The target is the bacterial crossover junction endodeoxyribonuclease RuvC.

Target sequence: MIILGIDPGTATTGFGVLKTDGKTEKYELIDWGWIKTDKDSLRENRLVTIHEEMLAILKKHKPDVLAIERLFFATNVKTAMAVSESLGVIRLAAAKQKIPVFDYAPMSIKLVVGGSGKADKILMKATVRKLLSIRAPNHKKTYFDDVCDALAVAICHHRRTVTGYTETSNTETQKTTKQKHVTRNHRKKNTETQNEITPKL

Starting nanobody, numbered sequentially along the chain: QVQLQESGGGLVQPGGSLRLSCAASGSTFTISFMGWYRQVPGKERELVATIDDFGYPIFADSARGRFTISRGNAKNTVYLQMNNLKPEDTAVYYCWSLDELLGDLETWGQGTQVTVSS

Predicted complex (target, then binder):
């Protein structure tokens, strides 16, 4: 299974491409980078650049899923509006390629990957490097560190959808059959068919 | 608005077991995580365990191997099975939920006391 993780931005959008067997915490880093736009260009032209480069990434790697970090708009409304436009053209590219999109909130990514909804950048980077079997660099500035957020989104998706990979947690027994994830545009739990659940014992 | 209702706390001897339950009601259709935090007086609340809407669990180190977490069939109920309880597990246990769609909106229950003493 190939997962494309996206860390959206206005001038720079980070991406990472992971290959996994769909069962274990063994990841192969296939590609990584960022989409850059010219800050002096018209906003419309910058959006065209984001869309076209996203299409190229999708056509090159043909991922099974695209995982995106969702905006947390309560922190910066002006930035959130600009990033939201970038997300729109990214989603459009995925839709044109018929690639399902999954959104993850920042706290969810930190909780799943870092073990705390308040995990800091240092812990997140260290965890991503450990999971990808990458040694901590002796140098502080590497391009890899700049895409760790996008890779964290991809890892978050894999962990949340791979129900057979748990550490003694015993999520539970019976269900581990959930092998496919659908686009989560809405979070409608099961509707009210109450007879569908008959807890006995 | 989401409301969380806990049950199952109480007094238990060391080595004993308790099962906590929490039911969510109200606007629950976008709840992505449910779980449990605990608080000892004078300390901050700390994670015990969470489980997402796909069944992915997260445990604190202190709970790993002794506690299990599960979500009911409708995914609006979460259970914490606590085994081999120790005096250090004495705390107020709070049900917690996270709604990712609404910008990481957290909701907390009122708490239930768990006391482990001889």
């Amino acid at each position: 299974m190939i997962i494309l993780g996206i860390d959206p931005g206005t001038a720079t959008t980070g991406f990472g491409v992971l290959k996994t067997d769909g069962k274990t915490e063994k990841y192969e880093l296939i590609d990584w980078g960022w989409i850059k736009t010219d800050k002096d260009s018209l906003r419309e032209n910058r959006l065209v650049t984001i869309h076209e480069e996203m299409l190229a990434i999708l056509k090159k790697h043909k991922p099974d899923v695209l995982a995106i970090e969702r905006l947390f708009f309560a922190t910066n409304v002006k930035t959130a509006m600009a990033v939201s436009e970038s997300l729109g053209v990214i989603r459009l590219a995925a839709a044109k390629q018929k690639i399902p999109v999954f959104d993850y909130a920042p706290m969810s990514i930190k909780l799943v990957v870092g073990g705390s909804g308040k995990a800091d950048k240092i812990l997140m980077k260290a965890t991503v490097r450990k999971l990808l079997s990458i040694r901590a660099p002796n140098h502080k500035k590497t391009y890899f560190d700049d895409v760790c957020d996008a890779l964290a989104v991809a890892i978050c998706h894999h962990r949340r959808t791979v129900t057979g990979y748990t550490e003694t947690s015993n999520t539970e027994t019976q269900k581990t059959t959930k092998q496919k994830h659908v686009t989560r545009n809405h979070r409608k739990k099961n509707t009210e068919t109450q007879n569908e659940i008959t807890p006995k014992l | 608005q989401v409301q969380l209702q806990e049950s199952g706390g109480g007094l238990v001897q060391p080595g004993g077991s308790l099962r906590l339950s929490c039911a969510a009601s109200g606007s629950t259709f976008t709840i992505s995580f449910m779980g449990w935090y605990r608080q000892v007086p004078g300390k901050e609340r700390e994670l015990v365990a969470t489980i997402d809407d796909f069944g992915y669990p997260i445990f604190a180190d202190s709970a790993r191997g002794r506690f299990t977490i599960s979500r009911g069939n409708a995914k609006n109920t979460v259970y914490l099975q606590m085994n081999n309880l120790k005096p250090e597990d004495t705390a107020v246990y709070y049900c917690w939920s996270l709604d990712e769609l609404l910008g990481d909106l957290e909701t907390w229950g009122q708490g239930t006391q768990v006391t482990v003493s001889s």

Nothing here was measured in a laboratory: every structure and every effect on binding is a computational prediction.

## Candidate 1: CDR2 and CDR3

The nanobody receives T50->F in CDR2, with W96->Q and E106->M in CDR3. The starting design has no reliable placement on RuvC, so the old residues have no known partners. The predicted effect is negative. The placement stays uncertain, leaving no contacts to explain why, and the start remains the incumbent, the best design so far.

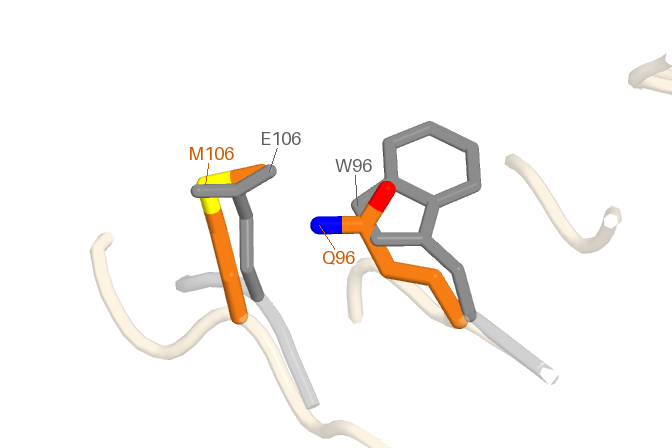
E106->M and W96->Q with the old binder overlaid and no target residue near enough to draw; close-ups show old side chains in gray, new ones in orange and target residues in blue. In every panel, a dashed line is a polar contact in that particular model; the text counts only contacts that most of the models share.

## Candidate 2: Two arginines and a phenylalanine

F29->R, Y56->R and L101->F alter one position in each CDR, again with no known contacts. Predicted binding is weaker. Two aromatic rings have given way to positive charges, but without a dependable model of the complex, the cause is unclear.

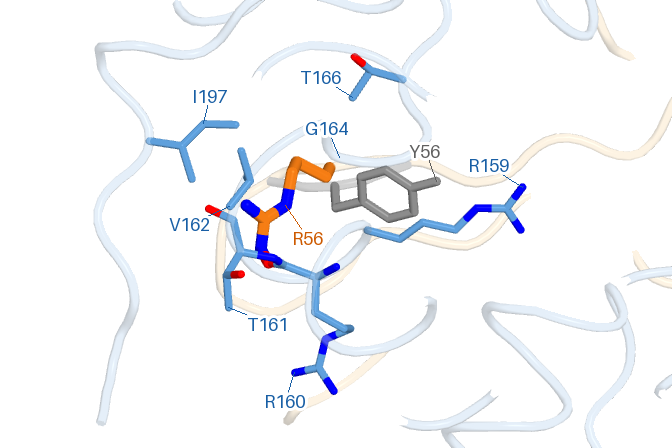
Y56->R, with the old binder overlaid, near target residues including R159, R160 and T161.

## Candidate 3: Three hydroxyl-bearing residues

T28->I and T30->S in CDR1 accompany Y56->F in CDR2, all at positions without established partners. The calculation disfavors this milder set. The nanobody still finds no definite position, so contacts offer no explanation.

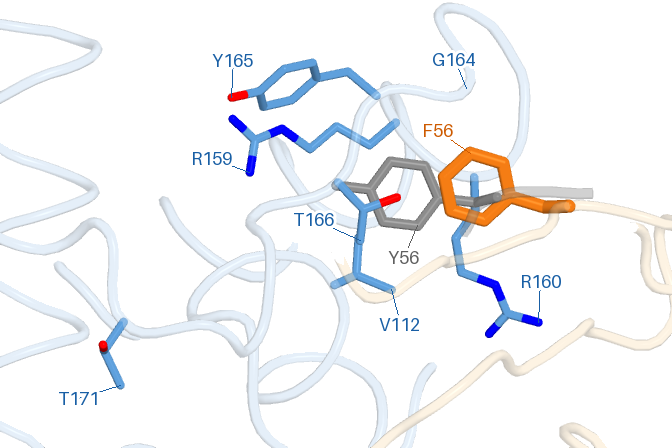
Y56->F near target residues including V112, R159, R160 and Y165.

## Candidate 4: The CDR2 proline

P57->K replaces a proline that has no assigned contacts. This substitution is expected to enhance affinity, and the candidate becomes the incumbent.

The nanobody now settles against RuvC, although K57 itself only grazes target E167 and T173. Such faint contact hardly explains the gain. Proline restricts the backbone, so removing it may let CDR2 adopt a shape that presents its other residues better.

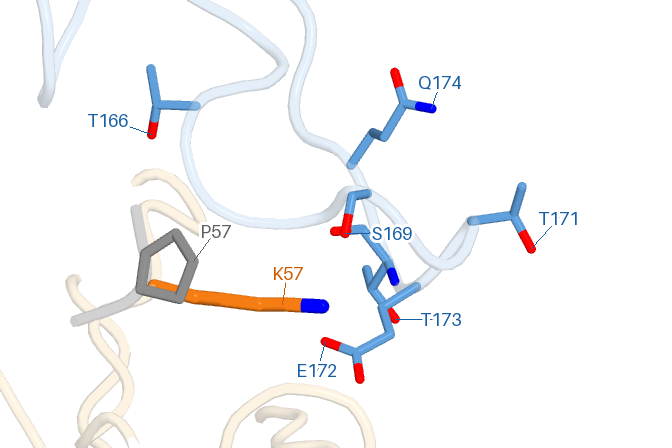
P57->K near target residues including T166, E172 and T173.

## Candidate 5: Two acids and a glycine

This candidate combines D52->T, G55->S and E100->Y. In the incumbent, binder D52 and E100 both form salt bridges with target R160. E100 also lies against target A105 and S108, hydrogen bonds to S108, and makes a backbone hydrogen bond to R70. Binder G55 has no consistent partner.

Predicted binding is sharply reduced, and the model no longer places the nanobody reliably. Removing two negative charges from around one arginine is a plausible cause, though the three effects cannot be separated.

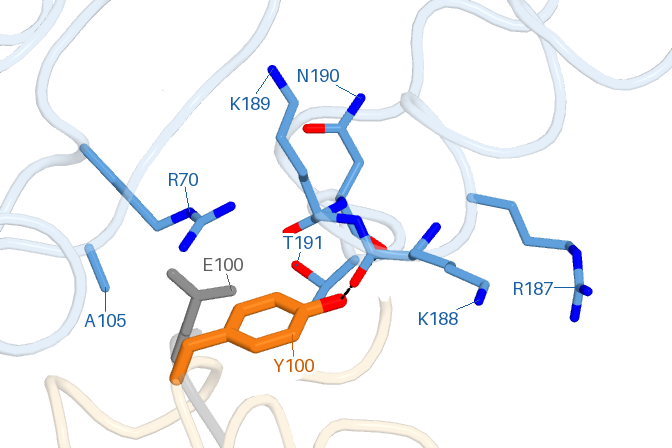
E100->Y near target residues including R70, A105 and R187.

## Candidate 6: Two hydrophobic residues

F33->V in CDR1 is paired with I58->L in CDR2. Both original side chains rest against target L111 and V112, and F33 also reaches R160.

The predicted effect is strongly negative, with no well-defined complex remaining. Both replacements are hydrophobic, so shape may be the issue: valine has much less reach than phenylalanine, and leucine branches differently from isoleucine.

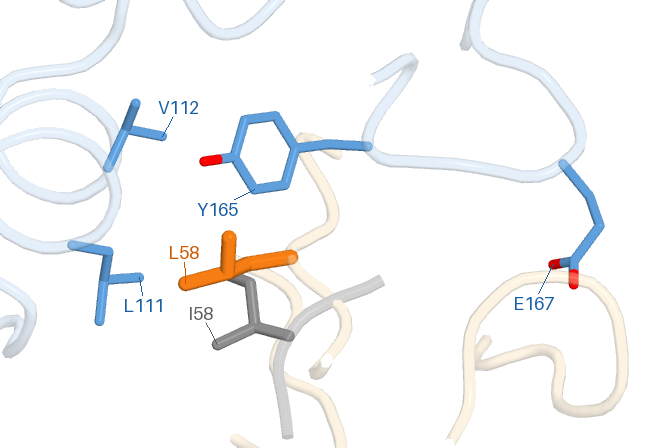
I58->L near target L111, V112, Y165 and E167.

## Candidate 7: A cluster in CDR2

D52->N, F54->W and G55->S fall close together. Binder D52 pairs with target R160, F54 leans on target T161, and G55 makes no lasting contact.

The calculation heavily disfavors the trio, and the placement becomes uncertain. Asparagine keeps the shape of aspartate without its charge, which suggests the salt bridge matters, but the bulkier tryptophan or the serine could also contribute.

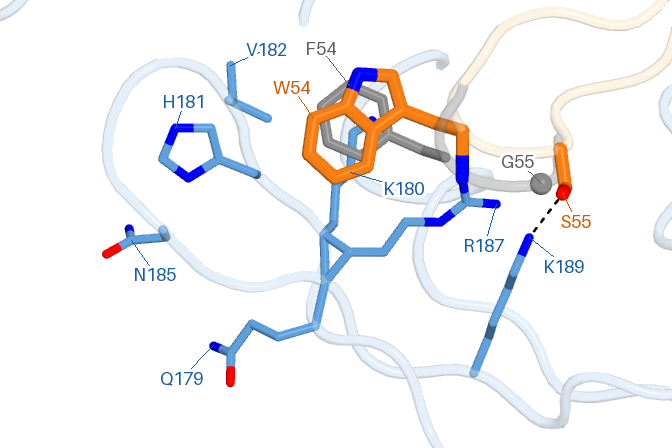
F54->W and G55->S near target residues including Q179, K180 and H181.

## Candidate 8: Adding hydroxyls

F33->Y comes with L101->S. Binder F33 covers target L111, V112 and R160, while L101 in CDR3 just brushes target R70.

Predicted binding is much weaker, and no dependable arrangement emerges. Since L101 contributes little contact, suspicion falls on tyrosine's hydroxyl crowding a largely nonpolar site. Serine might instead disturb CDR3.

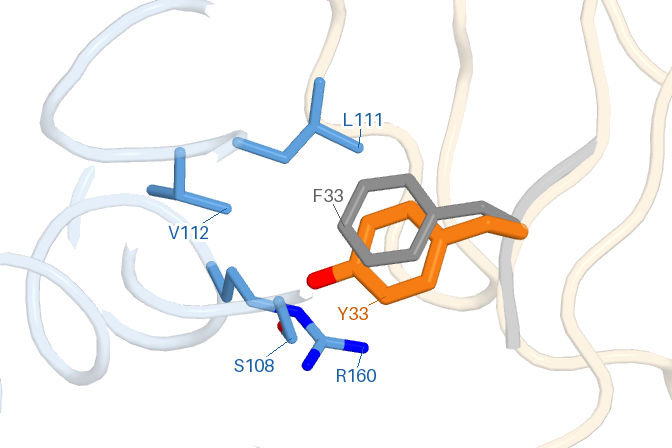
F33->Y, overlaid on the earlier complex, near target S108, L111, V112 and R160.

## Candidate 9: Both sides of the CDR2 turn

D52->Y and I58->V change the binder's aspartate that bridges to target R160 and its isoleucine beside target L111 and V112.

The pair is expected to reduce affinity greatly. The complex is again unresolved. Tyrosine is a third uncharged replacement at position 52, consistent with a need for an acid there, though valine also offers less surface for packing.

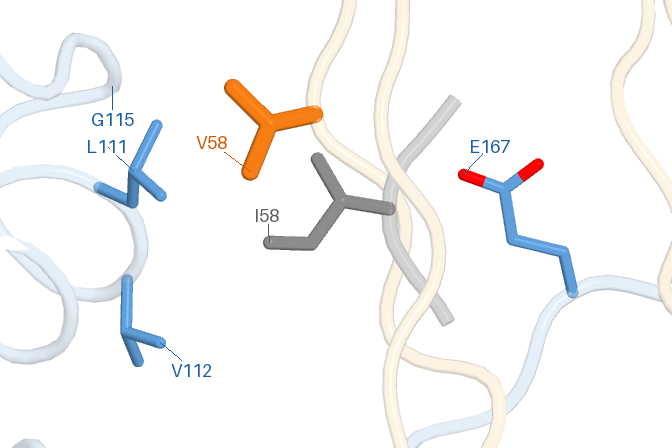
I58->V near target L111, V112, G115 and E167.

## Candidate 10: One change in each loop

The substitutions are F33->D, I58->L and D104->I. Binder F33 and I58 share the target's L111 and V112 patch, while D104 in CDR3 touches target M107 and hydrogen bonds to its backbone.

Here predicted binding drops steeply, and the nanobody's position becomes unclear. A charge against a hydrophobic patch is probably costly, and the side chain of I104 cannot hydrogen bond.

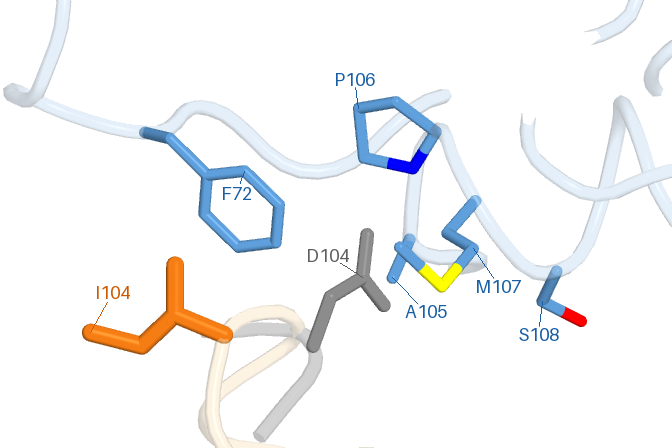
D104->I, overlaid on the earlier complex, near target residues including F72, P106 and M107.

## Candidate 11: A pair of acids

D52->Y and E100->V replace two of the binder's salt-bridge partners for target R160. E100 also contacts target R70, A105 and S108.

This combination is strongly disfavored by the calculation and yields no trustworthy complex. It echoes candidate 5 without changing G55, strengthening the inference that at least one of these acids anchors the interface.

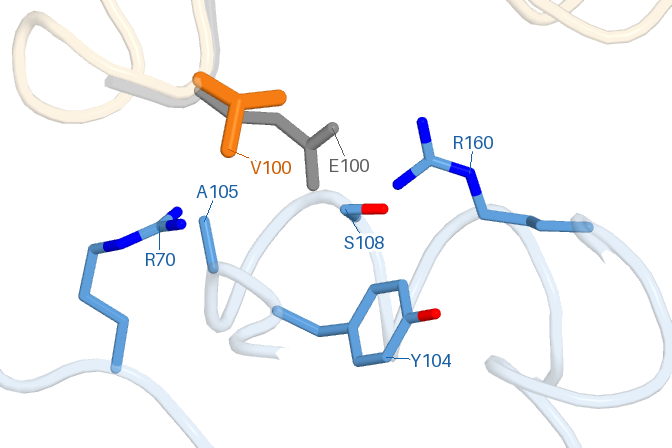
E100->V, overlaid on the earlier complex, near target residues including R70, S108 and R160.

## Candidate 12: Positions 54, 57 and 104

F54->W, K57->S and D104->L arrive together. In the incumbent, binder F54 meets target T161, K57 skims target E167 and T173, and D104 lies against target M107 and bonds to its backbone.

Predicted binding is reduced, and the placement is no longer reliable. Leucine, like isoleucine, cannot supply the side-chain hydrogen bond at 104, but either CDR2 change may share responsibility.

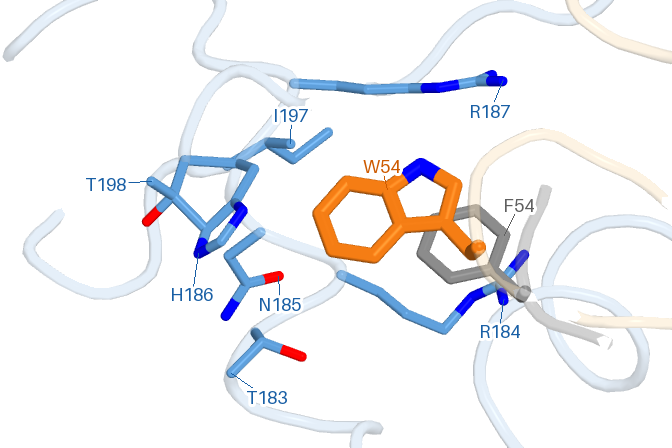
F54->W near target residues including R184, N185 and H186.

## Candidate 13: A glycine and an isoleucine

G55->V and I58->Q both alter CDR2. Binder G55 has no regular partner, whereas I58 sits against target L111 and V112.

Predicted binding is much stronger, and this candidate takes over as the incumbent, retaining K57. The nanobody shifts: V55 nestles against target T161 and G164, Q58 hydrogen bonds to the backbone of target G115, and binder F33 gains contact with target S108.

Valine probably fills space that glycine left empty. Glutamine offers a polar tip that the leucine and valine tried at 58 lack. Neither substitution was tested alone, so the credit belongs to the pair.

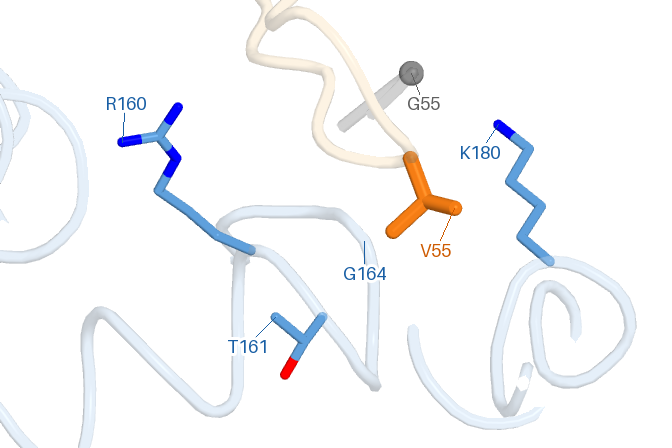
G55->V, with the old binder overlaid, near target R160, T161, G164 and K180.

## Candidate 14: An amide and a charge reversal

T30->N changes a CDR1 residue with no persistent contact, while D104->K replaces the aspartate that touches target M107 and bonds to its backbone.

The predicted effect is negative. In the shifted complex, N30 remains unengaged, and K104 still touches M107 but the hydrogen bond is gone. M107 lies near the start of a helix, where exposed backbone NH groups suit an acceptor such as aspartate. The side chains of lysine, leucine and isoleucine cannot play that role, which may explain why candidates carrying them fare worse.

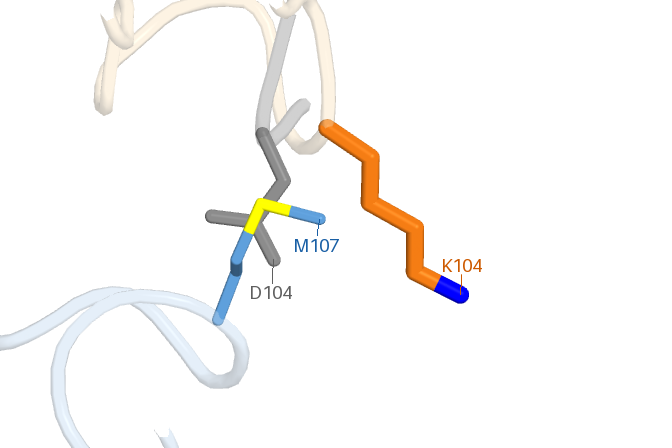
D104->K, with the old binder overlaid, beside target M107.

## Candidate 15: The CDR1 methionine

M34->I alters a binder residue that makes no sustained contact with RuvC. Predicted binding is essentially unchanged, so the incumbent stays.

I34 does not engage the target either, yet the nanobody moves. Binder F54 gains contacts with target F102 and R160, and V55 forms a backbone-to-backbone hydrogen bond with R160, while binder W96 loses contact with target L111. These changes may roughly cancel.

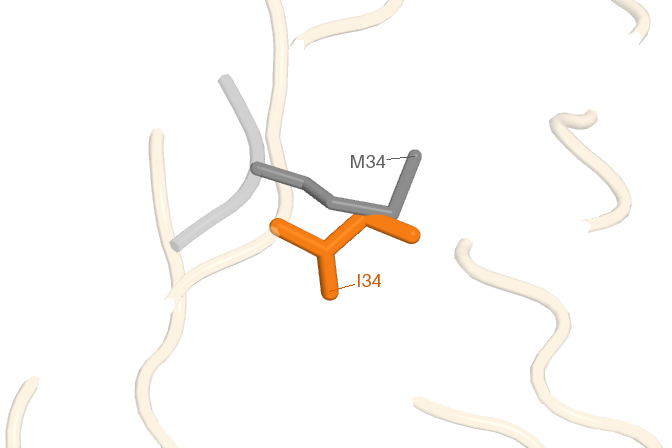
M34->I, with no target residue near enough to draw.

## Candidate 16: CDR1 and a CDR2 acid

T30->G and M34->I are combined with D53->E. Neither CDR1 residue has a stable partner, while binder D53 forms a salt bridge with target R160.

The calculation favors this set, making it the new incumbent. G30 and I34 stay out of steady contact, and E53 keeps the salt bridge. As the nanobody shifts, its F54 meets target R160, V55 gains the backbone bond to R160, and L98 reaches target S108.

The first two of these contacts also appeared with M34->I alone, without a net benefit. The longer reach of glutamate or the flexibility of glycine may make the difference, but neither is isolated.

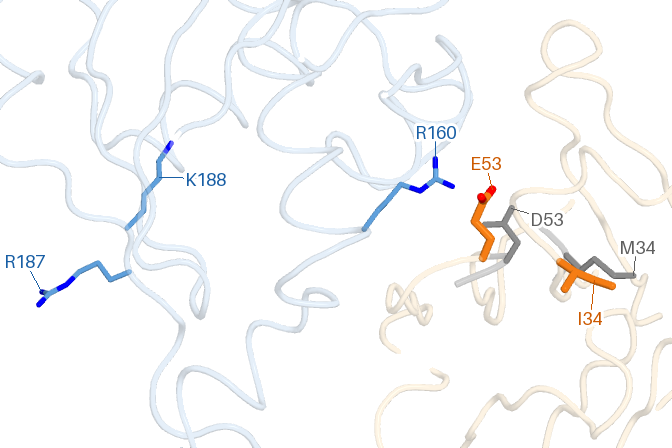
D53->E and M34->I, with target R160, R187 and K188.

## What RuvC wants from a binder

Candidate 16 is the best design overall, carrying T30->G, M34->I, D53->E, G55->V, P57->K and I58->Q. Its predicted binding is far stronger than that of the start, and its interface is confidently modelled.

Final sequence: QVQLQESGGGLVQPGGSLRLSCAASGSTFGISFIGWYRQVPGKERELVATIDEFVYKQFADSARGRFTISRGNAKNTVYLQMNNLKPEDTAVYYCWSLDELLGDLETWGQGTQVTVSS

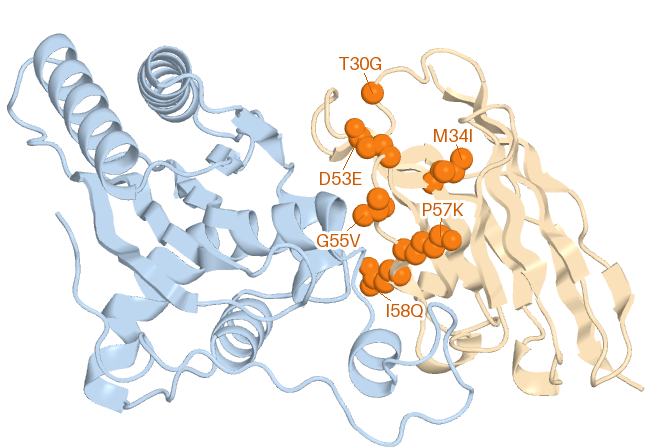
The final complex, with RuvC in pale blue, the nanobody in pale orange and side chains that differ from the start as orange spheres.

The predictions favor acids around target R160. Binder D52, E53 and E100 all form salt bridges with it, and E100 also hydrogen bonds to target R70, A105 and S108. Binder F54, V55 and Y56 add packing around target residues 159 to 165, with valine at 55 also bonding through its backbone.

They also favor hydrophobic cover for the target helix bearing M107, S108, L111 and V112, supplied mainly by binder F33, W96 and L98. At its edges, hydrogen-bonding side chains reach the target backbone: binder D104 to M107, and Q58 to G115. At binder position 57, lysine is preferred to proline.

The changes to avoid, by these calculations, are removing the charge at binder 52 or 100, replacing F33 with a smaller or more polar residue, enlarging F54 to tryptophan, and losing the acceptor at 104. Each was tried only alongside other substitutions, so these are patterns across candidates rather than isolated effects.